The target is a discoidin domain-containing protein from Streptomyces, and the sequence here may be just one domain of it. The site is built mostly from loops and mixes aromatic, aliphatic and polar side chains.

Target sequence: MRVRPCPQSYLDTWNATGAWDRPANLARGGAASASSSEFSVVTSYRPGRAVDGDPATRWAGDWSDDQWWSVDLRGAQTVGRVVLDWEAAHAAAYRVEVSDDNRTWRTVWQTTSGRGGLETAAFTPTTARYVRVHGTERATRYGYSLREVAVHAR

Starting minibinder, 70 residues: QLNLKDPATRRRIIDDWAKGLADRPYGYPGSVVYAVLKADRDDPKVKALLDAAEQSADPDVRALVKKVRQ

Structure prediction before any mutation:
């Protein structure tokens, strides 16, 4: 049986009352966008559902490999860590990208070995206003699905 | 890819959605949701789904229902 273990230190951050401010989650209160969003007959899986602080909600995109989710941090921030809570419909390959203008993007971290669940992208801190999770290969036949995304300075 | 011209494919999707109203919803691309609901709008399960969706707090869902019923 393959059960992905959750990173202990991040679970402590997520599970504690006030944990979202230790370390500060720069994506909190940010404006999320995505290449696409899925629907059901009772809700849309809008990009904002990945930054609403509710792990029972998710963003979900169209059923193709080239899809992205992004957040506007509402100003230039130091960014050095992105924590992703993937749903079962996760990316097998994806990049974490950053931008100053939401048009020109640079890759700060990438993988071809995405496993779903909680994943941490840590990189040399850089200044950016926008952070994007850019899927390049789905692990399932469904669109990418993110329950939550947190952005940290380090 | 989904073959939405296949009635069996549409029935499976509708049955999944009906189960989701009882448990949790399954998500599909918006174009798929529209096409399936529109094609089978006279189906009793679809009528029930649309009635529930009309009451959604999500305005994008309510707009989709309006478009299907036009």
């Amino acid at each position: 049986m393959r059960v992905r273990p959750c990173p202990q230190s991040y679970l402590d951050t997520w599970n504690a009352t006030g944990a979202w401010d230790r370390p500060a989650n720069l994506a909190r209160g940010g404006a999320a966008s995505a290449s696409s969003s899925e629907f059901s007959v009772v809700t849309s899986y809008r990009p904002g559902r990945a930054v609403d602080g509710d792990p029972a909600t998710r963003w979900a995109g169209d059923w193709s490999d080239d899809q992205w989710w992004s957040v506007d941090l509402r100003g230039a921030q130091t960014v050095g860590r992105v924590v992703l809570d993937w749903e079962a419909a996760h990316a097998a390959a994806y990049r974490v990208e950053v931008s100053d203008d939401n048009r020109t993007w640079r890759t700060v971290w990438q993988t071809t070995s995405g496993r779903g669940g909680l994943e941490t992208a840590a990189f040399t801190p850089t200044t950016a206003r926008y952070v994007r999770v850019h899927g390049t290969e789905r692990a399932t036949r469904y669109g990418y699905s993110l329950r939550e995304v947190a952005v940290h300075a380090r | 890819q989904l073959n939405l011209k296949d009635p069996a494919t549409r029935r499976r999707i509708i049955d999944d959605w009906a189960k989701g109203l009882a448990d949790r919803p399954y998500g599909y691309p918006g174009s798929v949701v529209y096409a399936v609901l529109k094609a089978d709008r006279d189906d009793p399960k679809v009528k029930a789904l649309l009635d529930a969706a009309e009451q959604s707090a999500d305005p994008d869902v309510r707009a989709l229902v309006k478009k299907v019923r036009q």

All structures and binding outcomes here are computed, and none has been measured. Each variant is compared with the parent, the best design so far. The first parent is the starting design, which the modelling cannot place reliably on the target.

## Variant 1: position 60

What does the charge reversal Asp60→Lys do in the binder's fourth helix?

Prediction: The variant is expected to be a weaker binder. Neither it nor the parent has a trustworthy position on the target, so no contact explains the drop.

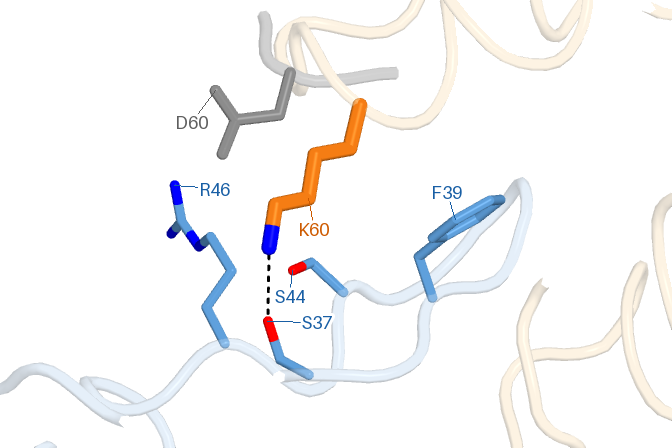
Asp60→Lys near target Phe39, Ser44 and Arg46, with the old side chain gray, the new one orange and target residues blue. Here and below, any dashes link polar atoms that lie close in one sampled model; a bond that most other predictions lack is treated as absent in the text.

## Variant 2: positions 2 and 61

How does Leu2→Tyr/Val61→Asn fare, in the N-terminal loop and fourth helix?

Prediction: It comes out behind. Both swaps add polar groups to greasy positions, but the binding mode remains uncertain and the cause is unclear.

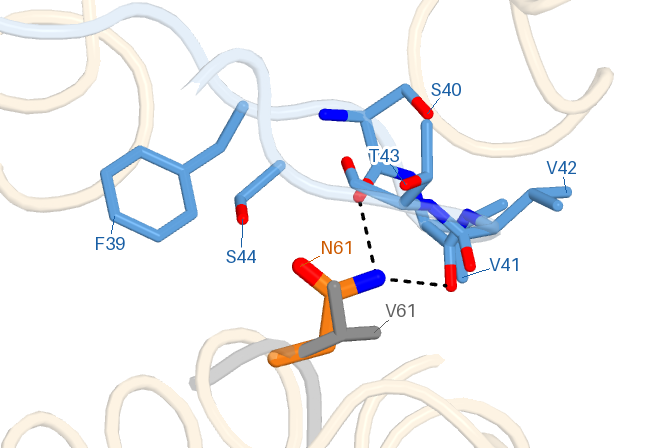
Val61→Asn beside the target loop from Phe39 to Ser44.

## Variant 3: positions 2 and 33

What about Leu2→Arg/Val33→Thr, which adds a charge near the N-terminus and a hydroxyl in the second helix?

Prediction: Predicted affinity is lower. Again there is no dependable interface to inspect, and the starting design remains the parent.

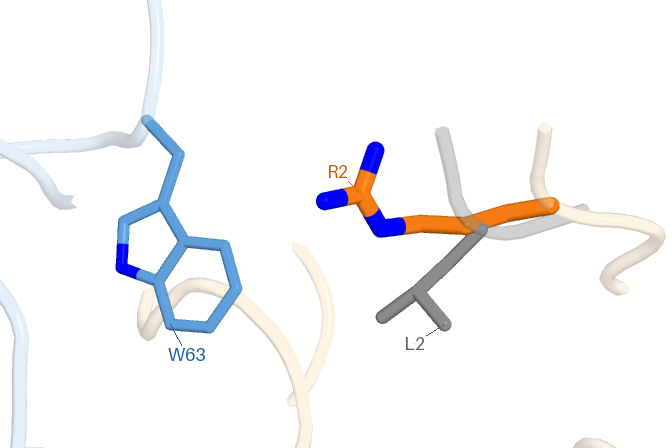
Leu2→Arg near target Trp63, with the old binder overlaid on the new pose.

## Variant 4: positions 27 and 28

What happens with Gly27→Pro/Tyr28→His, in the loop between the first two helices?

Prediction: The pair is expected to hurt. Proline restricts a backbone that glycine leaves flexible, though with both designs poorly placed, that is only a possible cause.

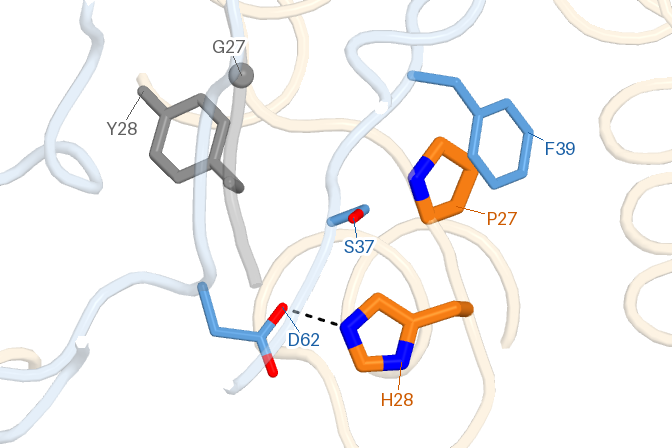
Gly27→Pro/Tyr28→His near target Ser37, Phe39 and Asp62, with the old binder overlaid on the new pose.

## Variant 5: position 17

How does Trp17→Phe, a smaller aromatic in the first helix, compare?

Prediction: This variant is expected to be a stronger binder and becomes the parent. A credible complex now appears, with the binder's Phe17 resting against target Val41. The smaller, wholly nonpolar ring may fit beside that valine more easily than tryptophan does.

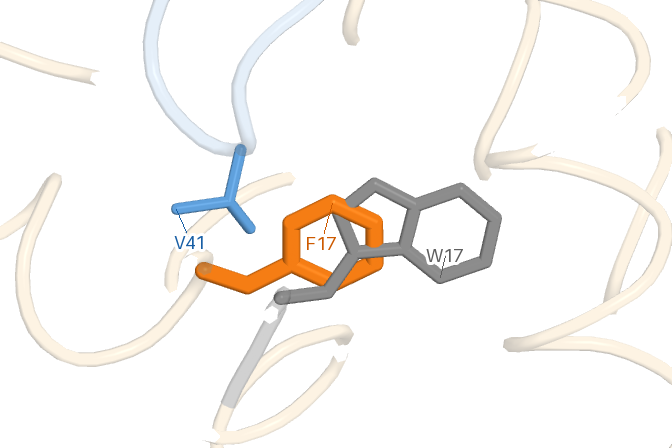
Trp17→Phe next to target Val41.

## Variant 6: position 27

What does Gly27→Ser do in the loop after the first helix?

Prediction: It falls far behind. The parent's Gly27 only grazes the target around Glu38, Phe39, Tyr45 and Trp63, and with serine the complex becomes uncertain. This parent's loop may have trouble accommodating a side chain there.

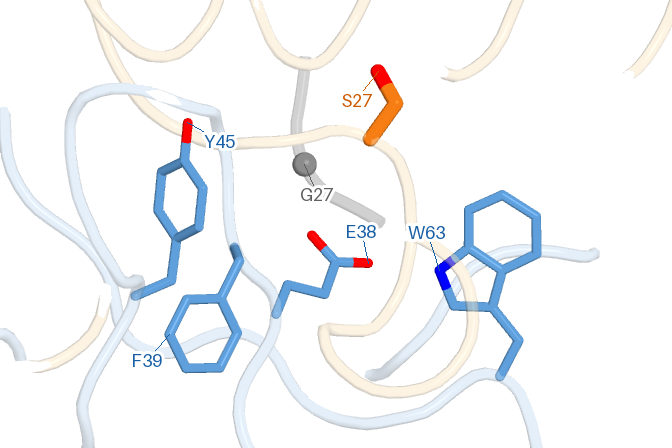
Gly27→Ser near target Glu38, Phe39, Tyr45 and Trp63, with the variant overlaid on the earlier design's pose.

## Variant 7: positions 26 and 30

What comes of Tyr26→Met/Gly30→Ala, in that same loop and the second helix?

Prediction: Predicted affinity is much higher, and both swaps carry forward. The binder's Tyr26 only skims target Phe39, Ser40 and Tyr45, whereas Met26 settles against Trp63 and Tyr142. Gly30 makes only glancing contact, while Ala30 presses on target Phe39.

Flexible methionine suits aromatic surfaces, and alanine supplies a methyl group while favoring a helix. Either swap, or both, could account for the gain.

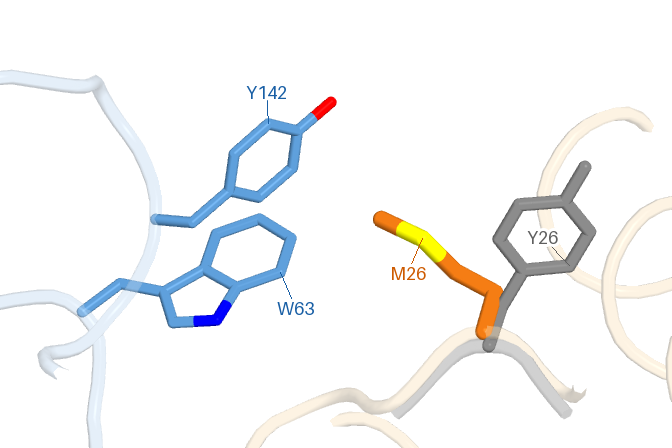
Tyr26→Met with target Trp63 and Tyr142.

## Variant 8: positions 17 and 59

How do the new charges of Phe17→Lys/Pro59→Asp fare in the first and fourth helices?

Prediction: The variant is expected to be a much weaker binder, and its placement becomes unreliable. The parent's Pro59 merely brushes target Arg46, but Phe17 covers Val41. Putting a charge against that nonpolar side chain is a likely cost, though the swaps are not separated.

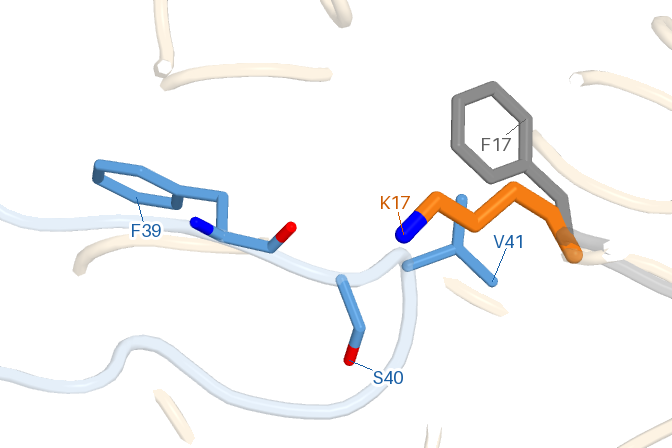
Phe17→Lys near target Phe39, Ser40 and Val41, with the variant overlaid on the earlier design's pose.

## Variant 9: position 53

What is the effect of Ala53→Val in the third helix?

Prediction: It is expected to hurt badly. Valine touches target Val41 just as alanine does, but the surroundings shift. The binder's Leu21 moves from target Val41 to Val42, and hydrogen bonds from binder Pro25 to target Tyr45 and binder Ser56 to target Val42 disappear.

New contacts from the binder's Asp60 and Val61 evidently do not compensate. Valine branches right next to the backbone, which may be awkward in this helix.

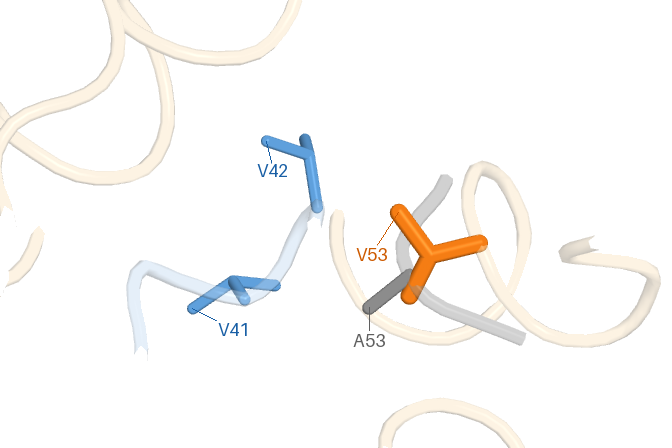
Ala53→Val beside target Val41 and Val42.

## Variant 10: positions 2 and 53

What about Leu2→Phe/Ala53→Leu, which enlarges side chains in the N-terminal loop and third helix?

Prediction: It comes out ahead and becomes the parent. Both positions keep their target partners, Trp63 for Phe2 and Val41 for Leu53. The binder's Phe17 now also reaches target Phe39 and Ser40, and Ala30 gains a backbone hydrogen bond with target Ser37. The binder's Pro25 and Ser56 lose their hydrogen bonds, and Val33 leaves target Phe39.

Phenylalanine offers tryptophan a broad ring, and leucine adds bulk while suiting a helix. This comparison cannot divide the credit.

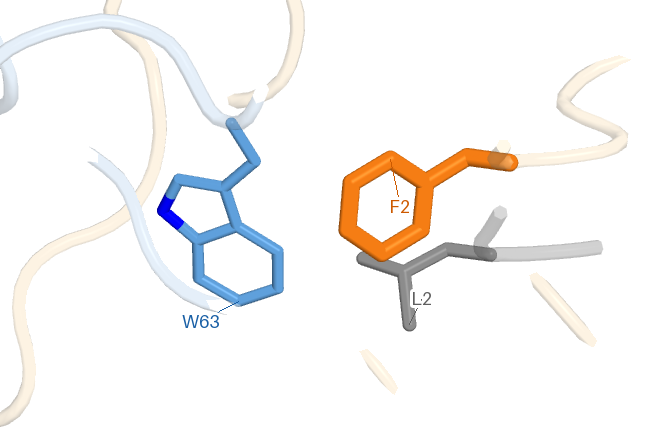
Leu2→Phe next to target Trp63.

## Variant 11: positions 2 and 27

How do two loop swaps, Phe2→Leu/Gly27→Ser, work together?

Prediction: Predicted affinity is lower. Unlike Phe2, the binder's Leu2 hardly reaches target Trp63. Ser27 goes beyond glycine's faint contacts, hydrogen bonding with the target's Arg2, Glu38 and Arg58 and lying against Ser40 and Tyr45. Those additions apparently fail to offset the missing ring.

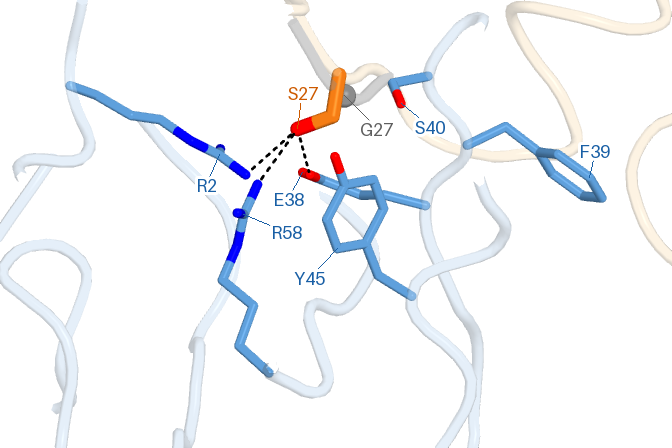
Gly27→Ser among target Arg2, Glu38, Ser40, Tyr45 and Arg58.

## Variant 12: positions 31 and 53

What does Ser31→Lys/Leu53→Val do in the second and third helices?

Prediction: It lands well behind the parent. Lys31 forms a salt bridge with target Asp62, which serine scarcely touches, and Val53 still meets target Val41. The binder's Asp58 also gains hydrogen bonds to target Ser44, and Val33 returns to target Phe39.

However, the binder's Phe17 loses target Phe39 and Ser40, and Leu21 loses Val41. Leu21 also leaves Val41 in variant 9, which makes valine at 53 the likelier culprit.

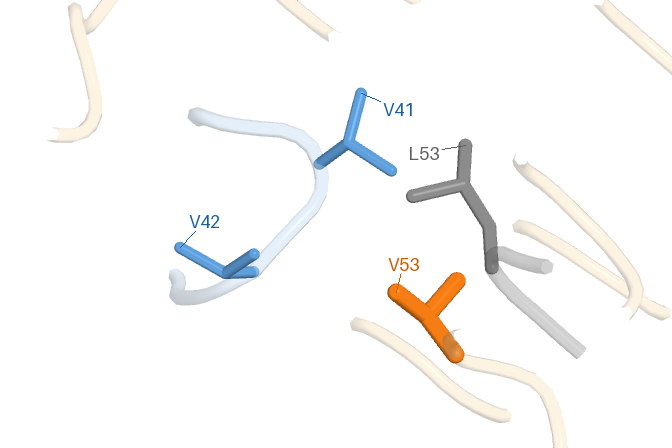
Leu53→Val beside target Val41 and Val42.

## Variant 13: position 2

What does Phe2→Leu do by itself in the N-terminal loop?

Prediction: Binding is expected to be much weaker. Leu2 keeps no consistent contact with the target, leaving Trp63 without the ring that lay against it. The binder's Phe17 also loses target Phe39, while Asp58 gains a hydrogen bond to target Ser44. This isolates phenylalanine at position 2 as an important part of the parent.

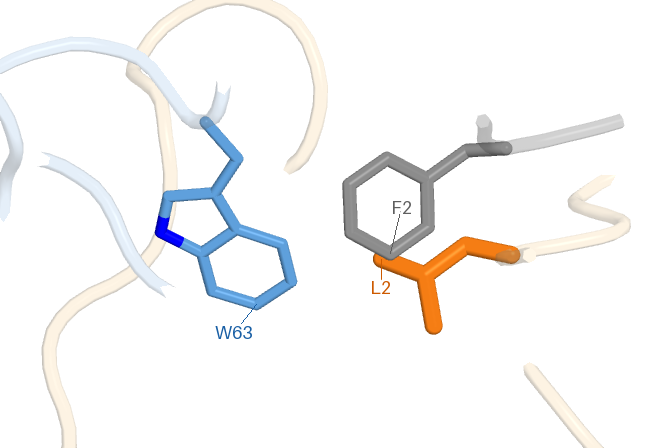
Phe2→Leu near target Trp63.

## Variant 14: positions 20 and 61

How does Gly20→Glu/Val61→Tyr fare in the first and fourth helices?

Prediction: Predicted affinity drops sharply, and no convincing complex remains. In the parent, Gly20 just grazes target Val41 and Val61 nestles against target Phe39 and Thr43. A charge near the valine, or a bulky ring in a small side chain's space, could each disrupt the fit.

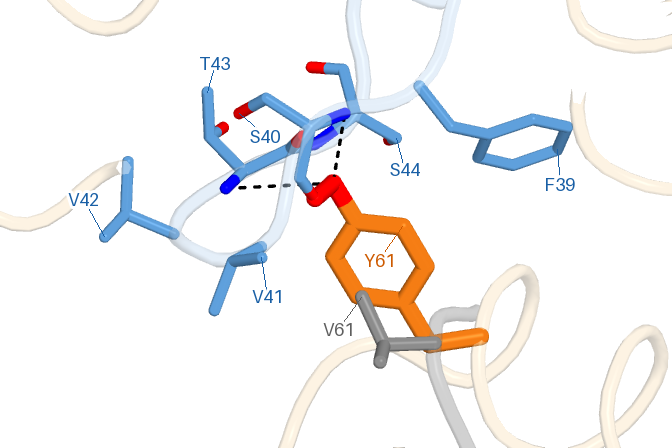
Val61→Tyr beside the target loop from Phe39 to Ser44.

## Variant 15: positions 21 and 60

What happens with Leu21→Trp/Asp60→Val, also in the first and fourth helices?

Prediction: The pair is expected to hurt a great deal, and the binder loses its defined position. The parent's Leu21 leans on target Val41, where tryptophan may be too large. Its Asp60 lies against target Phe39 and Ser44 and forms a salt bridge with Arg46, which valine cannot do. Either loss could matter.

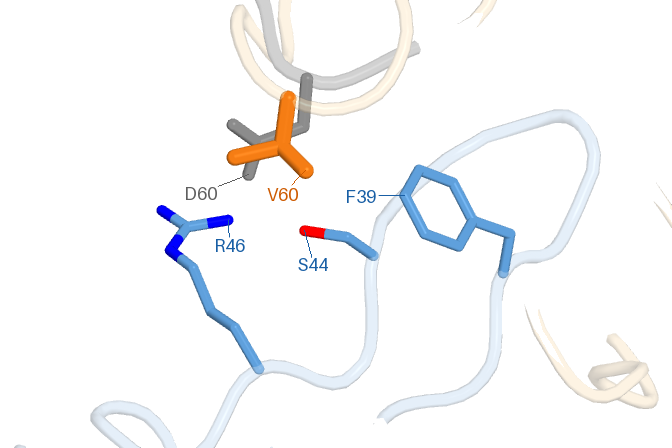
Asp60→Val near target Phe39, Ser44 and Arg46.

## Variant 16: positions 2 and 64

What about the polar pair Phe2→Asp/Leu64→Gln, in the N-terminal loop and fourth helix?

Prediction: It trails the parent by a wide margin and cannot be placed reliably. The binder's Phe2 and Leu64 cover target Trp63 and Phe39, respectively. Polar replacements probably make poor partners for those aromatic faces.

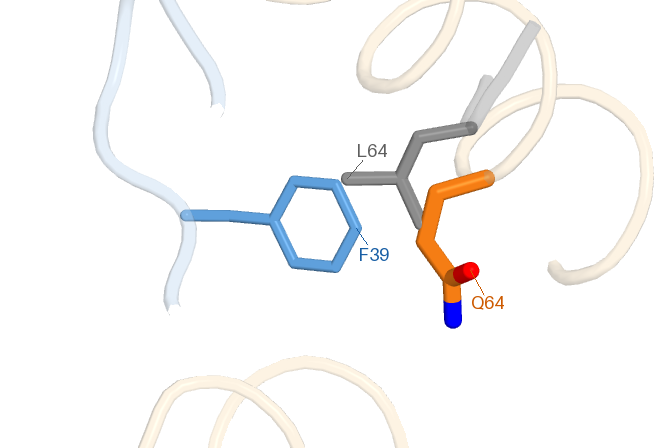
Leu64→Gln near target Phe39.

## Variant 17: positions 18 and 53

How does Ala18→Met/Leu53→Phe compare, with larger side chains in the first and third helices?

Prediction: This is expected to be a far weaker binder, with no settled binding mode. The parent's Ala18 sits at the fringe of target Val41, and Leu53 lies directly against it. The extra bulk may overcrowd this spot, though neither swap is tested alone.

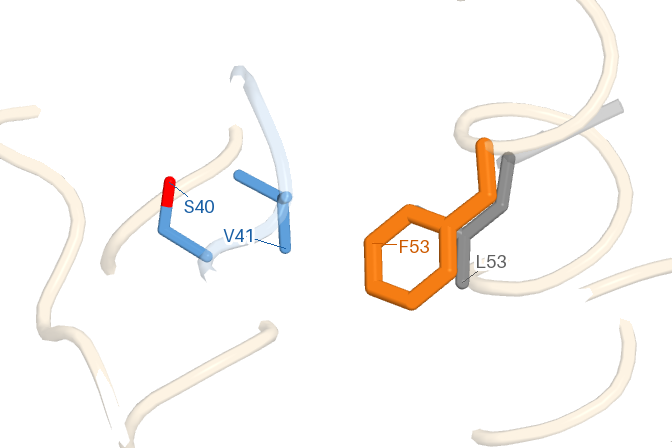
Leu53→Phe near target Ser40 and Val41.

## Variant 18: position 27

What does the loop swap Gly27→Ser do alone in the current parent?

Prediction: Predicted affinity is essentially unchanged, and the parent stays. Where glycine makes only light contact, Ser27 hydrogen bonds with target Glu38 and Arg58 and rests against Tyr45. Meanwhile the binder's Met26 loses target Trp63, so gain and loss may cancel. The contrast with variant 6 shows how much a swap depends on the surrounding design.

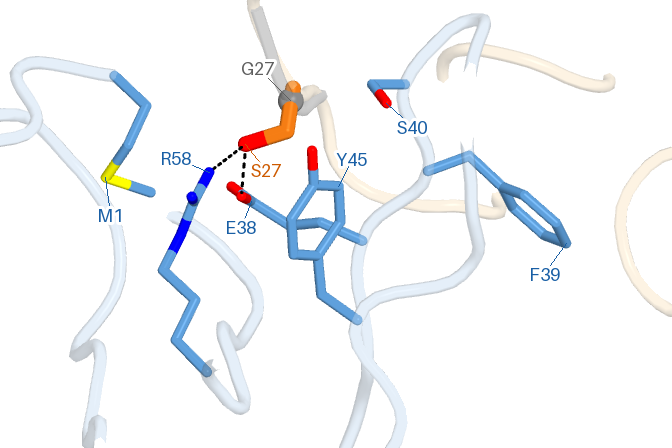
Gly27→Ser among target Glu38, Phe39, Ser40, Tyr45 and Arg58.

## What the target wants

The best design is variant 10, which carries Leu2→Phe/Trp17→Phe/Tyr26→Met/Gly30→Ala/Ala53→Leu. It has a confidently modelled interface and is expected to be a much stronger binder than the starting design.

Final sequence: QFNLKDPATRRRIIDDFAKGLADRPMGYPASVVYAVLKADRDDPKVKALLDALEQSADPDVRALVKKVRQ

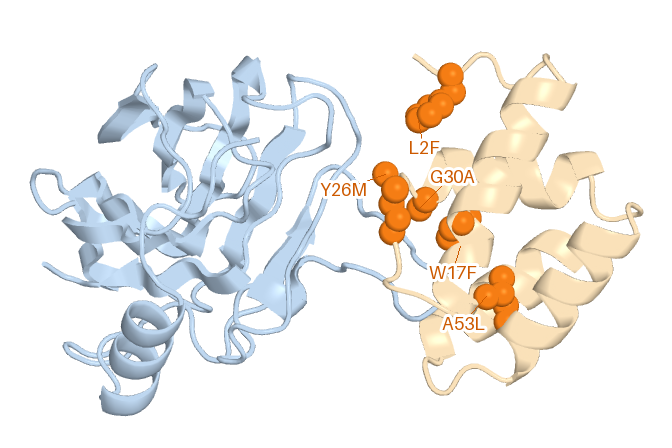
The final complex, with the target pale blue, the binder pale orange and side chains that differ from the start as orange spheres.

The predictions favor well-fitted nonpolar cover for the target's Val41, Phe39 and Trp63. Val41 is met by the binder's Phe17, Leu21 and Leu53, and Phe39 by Phe17, Ala30, Val61 and Leu64. Trp63 is met by Phe2 and Met26, with Tyr28 and Pro29 alongside. Single swaps support phenylalanine at both 2 and 17, while Met26, Ala30 and Leu53 are supported only in combination.

Polar contacts frame this surface. The binder's Asp58 and Asp60 pair with target Arg49 and Arg46, suggesting that acidic side chains suit that edge. The backbones of its Tyr28 and Ala30 hydrogen bond with those of target Phe39 and Ser37.

The predictions disfavor valine at 53 and shrinking Phe2 to leucine. Paired swaps also caution against charged or polar groups at 2, 17 and 64, and against large rings at 21, 53 and 61. In these models, an extra hydrogen bond or salt bridge does not pay off when it comes with a loss of nonpolar packing.